Mutating a minibinder against a DUF2175 protein

The target was a DUF2175 domain-containing protein from Sulfolobaceae. Its binding site combined loops carrying two tryptophans, a strand carrying two phenylalanines, and helices rich in charged side chains.

Target sequence: MQMSRPETKWTCDICKNKIYWDELFTFTSKKAVVHYTCFRDKASKTAKIEPAQLEIVLDMLEDELRDITIYKQKINVVKEEEIKKVLEQAEKDAEKNSALLTRVVEKFSGVTE

Starting binder, a helical protein of 81 residues: GMSDDTAKVANEIVKVLIADSPDARKKAKKLIKKALKKYGEDINDEEADIALTRVGFFLPEAPDEESMAKVVNDALLDVLN

The two are predicted to dock like this:
């Protein structure tokens, strides 16, 4: 019996395909969930600034989204309460940073238009 | 109505998140699953985690506890449609 790739209840607002647990996703200012890759592709095609500048922000966003996943995984195996508290704060910071970077991409592209 | 009932649970979840114990996010996830099951949505841990991640994306933008409760309530309603 395979326990891999259960689908979620969420559909990417850009491609209309299901979001899977091993995929990066973000939440847009319109409160929709989107695949990170769909978000990146659409933002790049609709850039309002030099694409290379927008790519810097998109790369930073990808890093923050991956960090959220890493922090969640590490929190589950840490025994020391003080370390767990630090990692939980790091996760909250990564979620906040991801939201801020997503908004920056939205401001400088047509991704949510 | 349902949005009023989810608002009550949203306030409980905000209190758990504000207390900021090492188990706060785990406890919040359990409350999300319990609340949604009451309204017919039987979500798994990963789906509850997505809902809580959504809260994490929007909660820092909330200027007060009432706005925080709206962020959490919106995350619950997003699952319920």
């Amino acid at each position: 019996m395979q326990m891999s790739r259960p689908e979620t209840k969420w559909t990417c607002d850009i491609c209309k395909n299901k979001i899977y647990w091993d995929e990066l996703f973000t939440f847009t200012s319109k409160k929709a969930v989107v695949h990170y890759t769909c978000f990146r592709d659409k933002a790049s095609k609709t850039a309002k600034i030099e694409p290379a500048q927008l790519e810097i922000v998109l790369d930073m966003l990808e890093d923050e989204l991956r960090d959220i996943t890493i922090y969640k995984q590490k929190i589950n195996v840490v025994k020391e309460e003080e370390i767990k508290k630090v990692l939980e704060q790091a996760e909250k910071d990564a979620e906040k940073n991801s939201a801020l970077l997503t908004r920056v991409v939205e401001k400088f592209s047509g991704v949510t238009e | 109505g349902m949005s009023d009932d989810t608002a009550k649970v949203a306030n409980e979840i905000v209190k758990v998140l504000i207390a900021d114990s090492p188990d706060a996010r785990k406890k919040a996830k359990k409350l999300i699953k319990k609340a949604l099951k009451k309204y017919g949505e039987d979500i798994n841990d990963e789906e509850a985690d997505i809902a809580l991640t959504r809260v994490g994306f929007f909660l820092p933008e909330a200027p007060d506890e009432e706005s925080m409760a709206k962020v959490v309530n919106d995350a619950l309603l997003d699952v319920l449609n």

Each design was made from the best one so far, called the parent sequence. All structures and binding effects here were computed, and it would take experiments to confirm them.

The first design had tyrosine in place of Arg25, in binder helix 2, and glutamine in place of Phe57, in helix 3. Predicted affinity fell sharply. Arg25 had formed salt bridges with target Glu91 and Glu95, while Phe57 had lain between the target's strand (Thr26, Phe27) and helices (Ile68, Glu95, Ser98, Ala99). No reliable bound structure emerged, and losing either the charge or the ring could have been responsible.

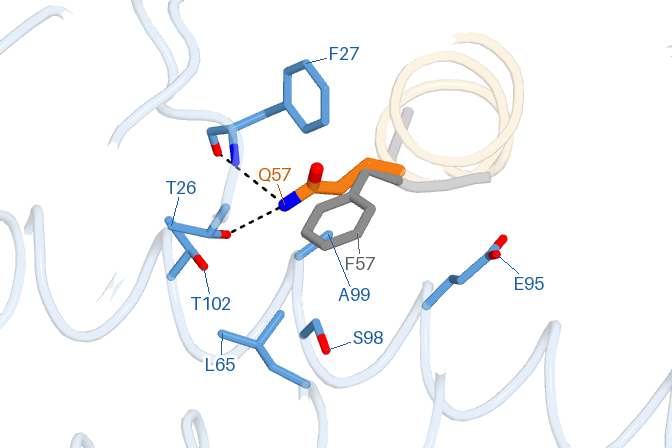
Glutamine in place of Phe57 near target Phe27, Glu95 and Ala99, with the old side chain gray, the new one orange and target residues blue. Only one of the repeated predictions is pictured each time, with dashes for its possible hydrogen bonds; a bond that most other predictions lack is treated as absent in the text.

Leucine in place of Ala51, in helix 3, left predicted affinity about the same. Alanine had only grazed target Trp10, whereas leucine rested against it. The added nonpolar contact apparently was not enough alone, and the parent sequence stayed.

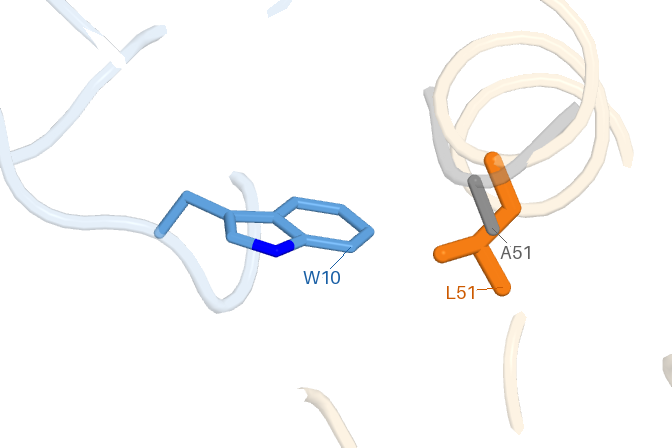
Leucine in place of Ala51 beside target Trp10.

With glutamate in place of Arg25 and tryptophan in place of Arg54, in helix 3, predicted affinity fell. Glu25 paired with target Lys72, but put a negative charge beside Glu91 and Glu95, arginine's former partners. Trp54 kept the contact with target Phe27 and reached Lys31. Elsewhere, binder Asp20 lost its salt bridge to target Lys92. Repulsion was a plausible cause, though the two mutations were not separated.

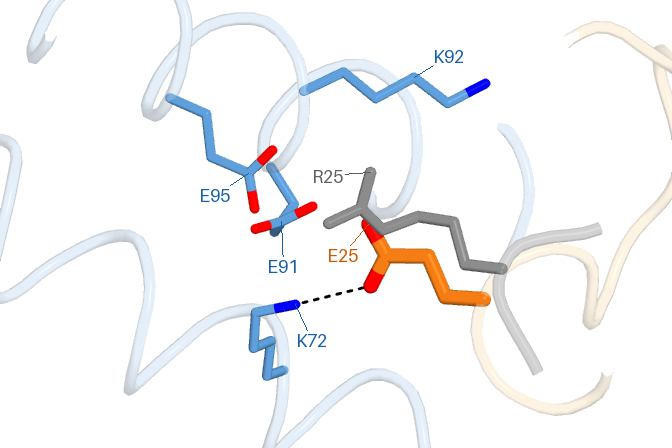
Glutamate in place of Arg25 among target Lys72, Glu91 and Glu95.

Lysine in place of Glu46, early in helix 3, made predicted affinity rise. Both side chains lay against target Trp21, so the contacts offered no clear explanation. An electron-rich indole ring may simply prefer a neighbor without a negative charge. Lys46 entered the parent sequence.

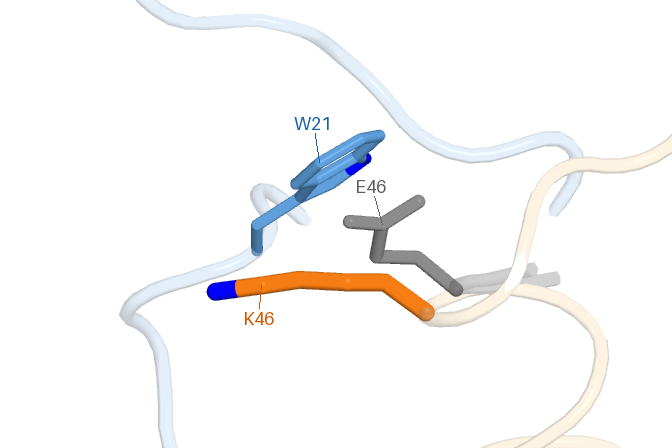
Lysine in place of Glu46 beside target Trp21.

Next came histidine in place of Phe57 and arginine in place of Glu61, both in helix 3. Predicted affinity fell steeply, and the binder could not be placed with confidence. Histidine offered a smaller, more polar ring to target Phe27 and Ala99, while arginine reversed a charge that had paired with target Arg103. Either could have hurt.

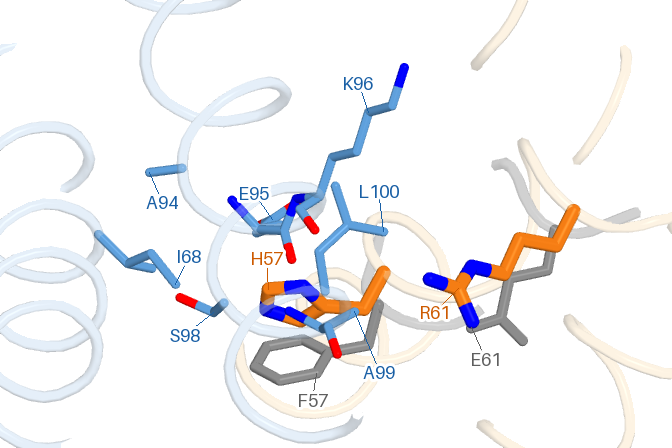
Histidine in place of Phe57 and arginine in place of Glu61, laid onto the earlier design's pose near target Glu95, Lys96 and Ala99.

Aspartate in place of Glu47, together with leucine in place of Ala51, brought a rise in predicted affinity. The shorter acid in helix 3 stayed against target Lys9 and Trp10, though without glutamate's hydrogen bond to the Lys9 backbone, and Leu51 again met Trp10. Since leucine alone had been neutral in the starting binder, the gain probably came from Asp47 or from the pairing. Both were carried forward.

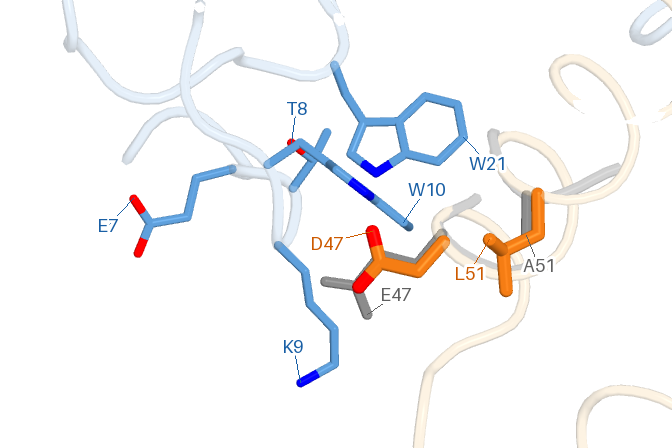
Aspartate in place of Glu47 and leucine in place of Ala51 near target Lys9 and Trp10.

Leucine in place of Ile50 and tyrosine in place of Arg54, a turn apart in helix 3, produced a large fall in predicted affinity. Leu50 touched the same target residues as isoleucine (Thr8, Trp10, Trp21 and Phe25), and Tyr54 still met Phe27, so these contacts did not explain it. Binder Asp47 did lose touch with target Lys9, perhaps because a change in side-chain shape shifted the helix.

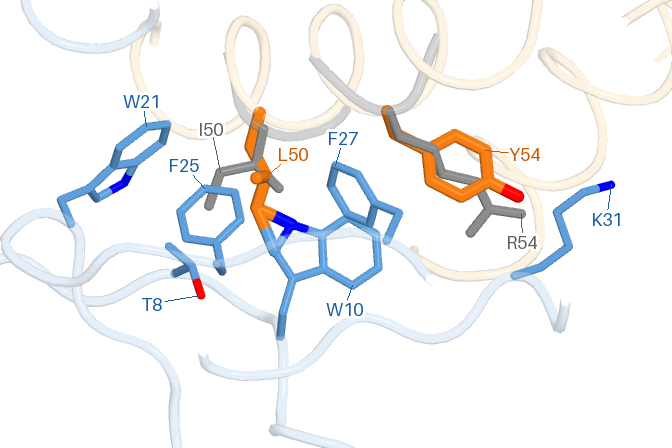
Leucine in place of Ile50 and tyrosine in place of Arg54 with target Trp10, Trp21, Phe25 and Phe27.

Another design carried proline in place of Lys46 and aspartate in place of Glu61. Predicted affinity held steady, and neither was kept. Proline, often tolerated near the start of a helix, still lay against target Trp21. Asp61 lost the salt bridge to target Arg103, which suggested that neither this bridge nor a positive charge at position 46 was essential.

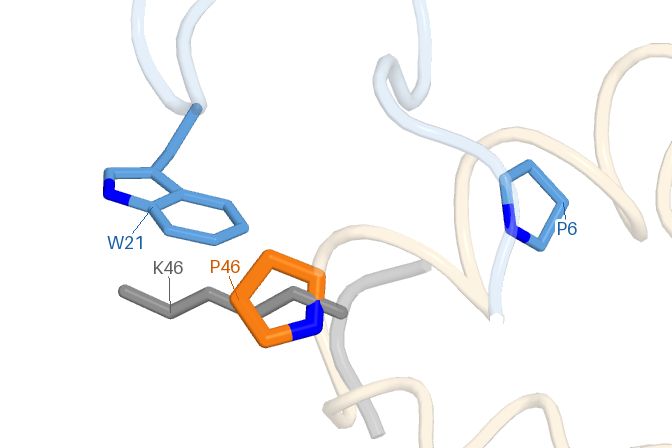
Proline in place of Lys46 near target Pro6 and Trp21.

With glutamate in place of Ile43, in the loop before helix 3, and asparagine in place of Asp47, predicted affinity fell a long way. Both old residues had leaned on target Lys9, and Asp47 on Trp10 too. Glu43 found no stable partner and Asn47 only brushed Lys9. The hold on this target loop seemed to need nonpolar bulk at 43, an acid at 47, or both.

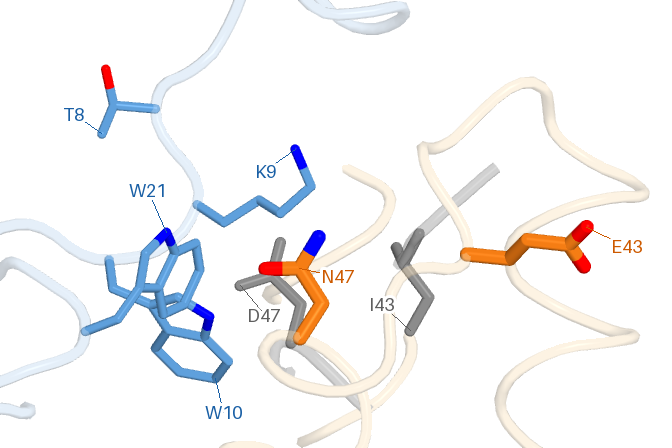
Glutamate in place of Ile43 and asparagine in place of Asp47 near target Lys9 and Trp10.

Tyrosine in place of Arg25 was then combined with leucine in place of Ile50, and predicted affinity fell heavily. Tyr25 could not replace the salt bridges to target Glu91 and Glu95. Leu50 kept its neighbors, but binder Asp47 came away from target Lys9 and Trp10. Both designs with Leu50 had loosened Asp47, hinting that isoleucine's branching mattered, although each carried a second mutation.

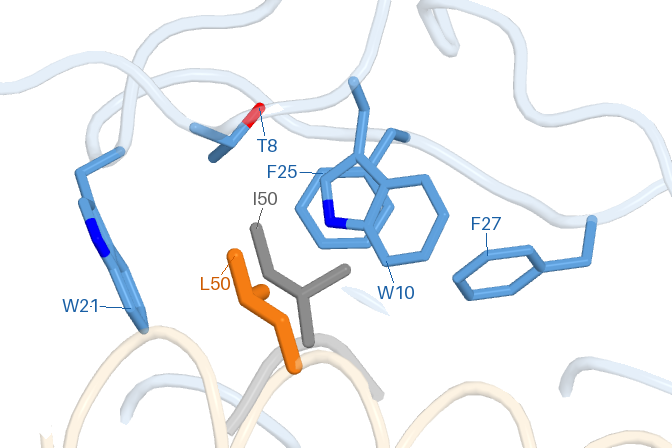
Leucine in place of Ile50 among target Trp10, Trp21, Phe25 and Phe27.

Histidine in place of Phe57, this time alone, caused a sharp fall in predicted affinity. It hydrogen-bonded to the backbone of target Phe27 and still touched Phe27 and Ala99, but gave up Thr26, Glu95 and Ser98. The new polar bond apparently could not repay the loss of a larger, more hydrophobic ring spanning strand and helix.

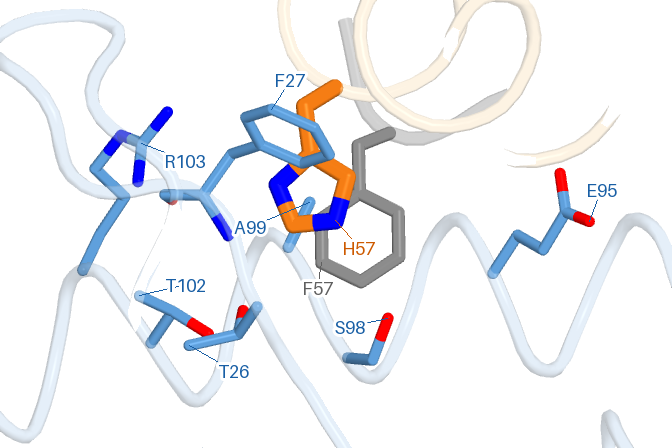
Histidine in place of Phe57 near target Thr26, Phe27, Ser98 and Ala99.

For valine in place of Arg54, the fall in predicted affinity was also large, and no dependable binding arrangement was found. Arginine's long side chain had lain against target Phe27. Valine was probably too short to cover that ring, and its branching near the backbone also suits helices poorly.

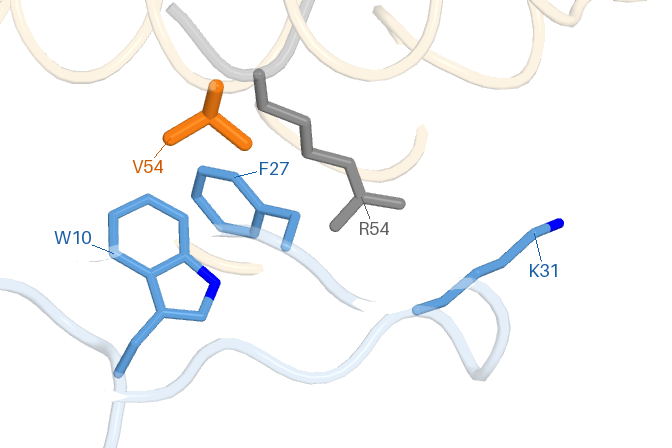
Valine in place of Arg54 near target Trp10, Phe27 and Lys31.

Arginine in place of Phe58, in helix 3, came with aspartate in place of Glu61. Predicted affinity fell greatly, leaving the bound structure uncertain. Phe58 had rested on target Phe27 and Lys31. Because Asp61 had been tolerated in another pairing, the likelier cause was Arg58, which removed a ring and would bring positive charge near that lysine.

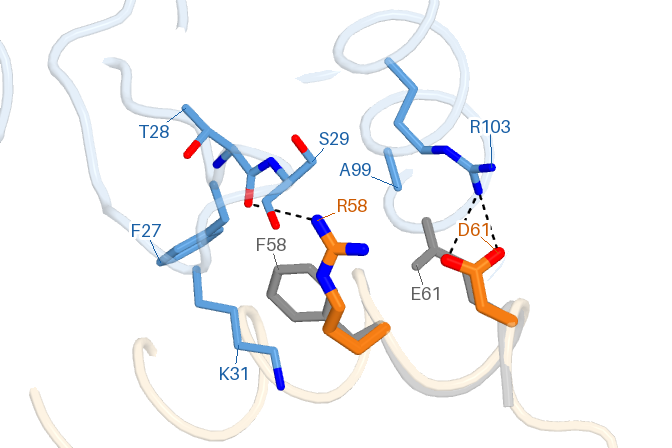
Arginine in place of Phe58 and aspartate in place of Glu61 near target Phe27, Lys31 and Arg103.

With leucine in place of Pro60, late in helix 3, predicted affinity fell far below that of the parent sequence. Both residues touched target Lys96, so the local contact did not account for it. Binder Asp20 lost its bonds to target Lys85, and binder Asp49 gained a salt bridge to target Lys72 but neared the like-charged Glu91. Proline may have set a backbone shape that positioned the rest of the interface.

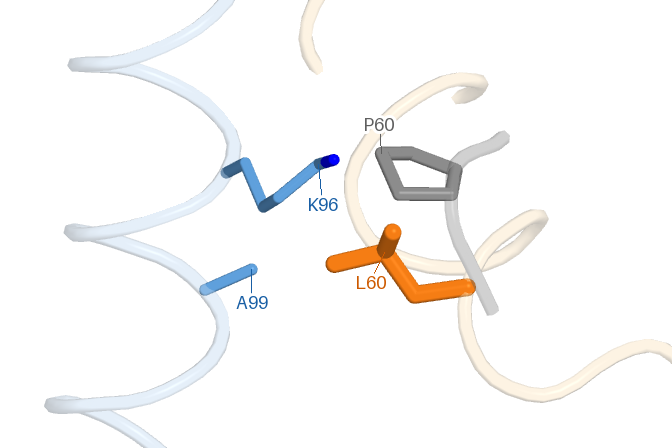
Leucine in place of Pro60 beside target Lys96 and Ala99.

Serine in place of Phe57 made predicted affinity fall steeply. The small polar side chain only skimmed target Phe27, Ala99 and Arg103, presumably leaving empty much of the space the ring had filled. This agreed with the histidine result.

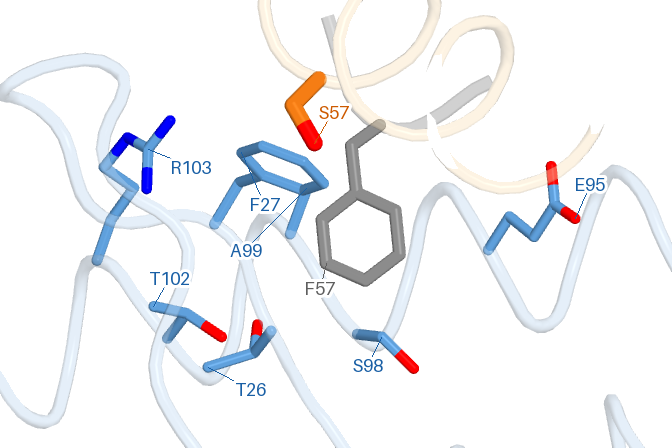
Serine in place of Phe57 near target Phe27, Ala99 and Arg103.

Glutamate in place of Ser21, in a binder loop, and tyrosine in place of Arg54 left predicted affinity essentially unchanged, and were not adopted. Position 21 hardly reached target Lys85 with either residue, while Tyr54 covered target Phe27 and Lys31. A large, flat side chain could apparently stand in for arginine where valine could not. That also pointed toward Leu50 as the trouble in its earlier pairing with Tyr54.

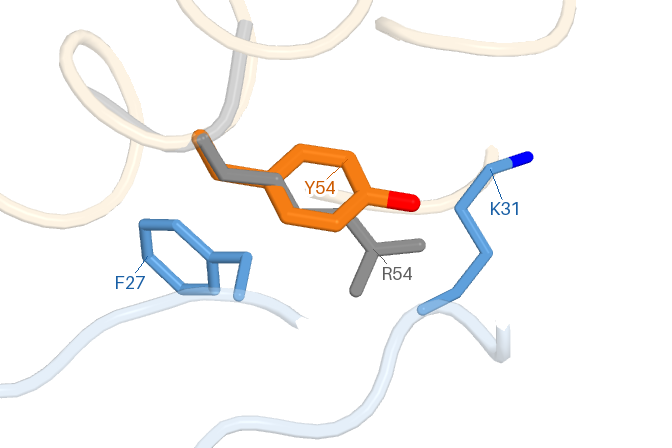
Tyrosine in place of Arg54 beside target Phe27 and Lys31.

With tryptophan in place of Ile43 and tyrosine in place of Phe57, predicted affinity rose. Trp43 kept the contact with target Lys9 and extended to Trp10. Tyr57 held a ring against target Thr26, Phe27, Ser98 and Ala99, losing Glu95 but adding a hydrogen bond to Thr26. Binder Asp47 also gained a backbone hydrogen bond to target Trp10. Broader loop coverage and a polar bond made without sacrificing ring size were both plausible benefits, so neither mutation could be credited alone. Both joined the parent sequence.

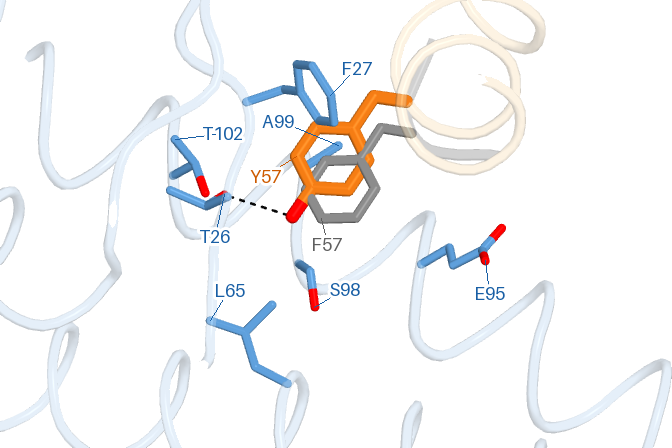
Tyrosine in place of Phe57 near target Thr26, Phe27, Ser98 and Ala99.

Phenylalanine in place of Asn44, in the loop before helix 3, and threonine in place of Lys46 led to a fall in predicted affinity. Asn44 had only grazed target Trp21, whereas Phe44 lay along Glu7, Thr8 and Lys9. Thr46 stayed on target Trp21 and hydrogen-bonded to the Glu7 backbone. However, binder Trp43 left target Trp10, and binder Asp49 lost its salt bridge to target Lys72. The new contacts may have displaced more useful ones.

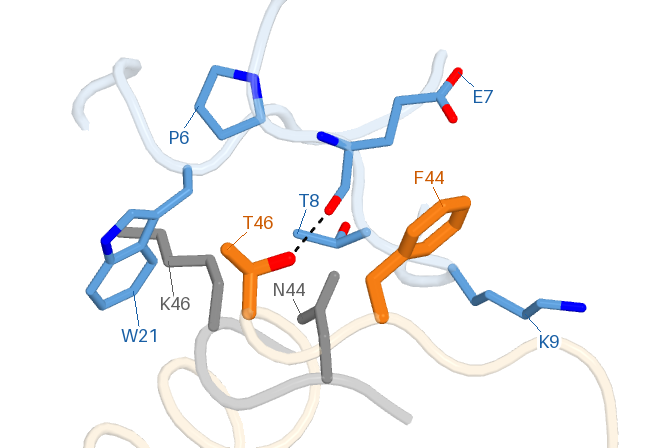
Phenylalanine in place of Asn44 and threonine in place of Lys46 near target Glu7, Thr8, Lys9 and Trp21.

The best design overall carried Trp43, Lys46, Asp47, Leu51 and Tyr57. Its predicted affinity was far above that of the starting binder, and its interface was modelled with confidence.

Final sequence: GMSDDTAKVANEIVKVLIADSPDARKKAKKLIKKALKKYGEDWNDKDADILLTRVGYFLPEAPDEESMAKVVNDALLDVLN

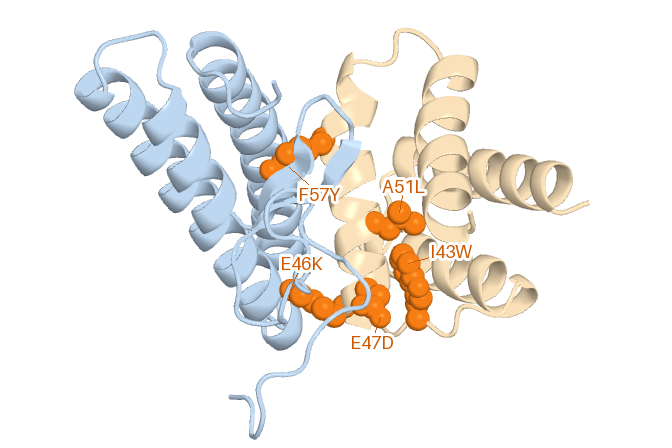
The whole final complex, with the target pale blue, the binder pale orange and side chains that differ from the start as orange spheres.

Against this target, the predictions favored an interface carried by binder helix 3. Position 57 did best with phenylalanine or tyrosine between target Thr26, Phe27, Ser98 and Ala99, and position 54 with a long or flat side chain, such as arginine or tyrosine, over target Phe27. Proline was preferred at 60 and, on evidence from paired mutations only, isoleucine at 50 and phenylalanine at 58. Around target Lys9 and Trp10, the favored combination was tryptophan at 43, aspartate at 47 and leucine at 51, while lysine outdid glutamate at 46 beside target Trp21. In helix 2, Arg25 appeared to suit the target's acidic Glu91 and Glu95.

The predictions argued against smaller polar residues at 57, valine at 54 and leucine at 60 and, less directly, against leucine at 50, arginine at 58 and losing the positive charge at 25. Added contacts did not by themselves make predicted affinity rise, so a new one is best judged together with what it displaces.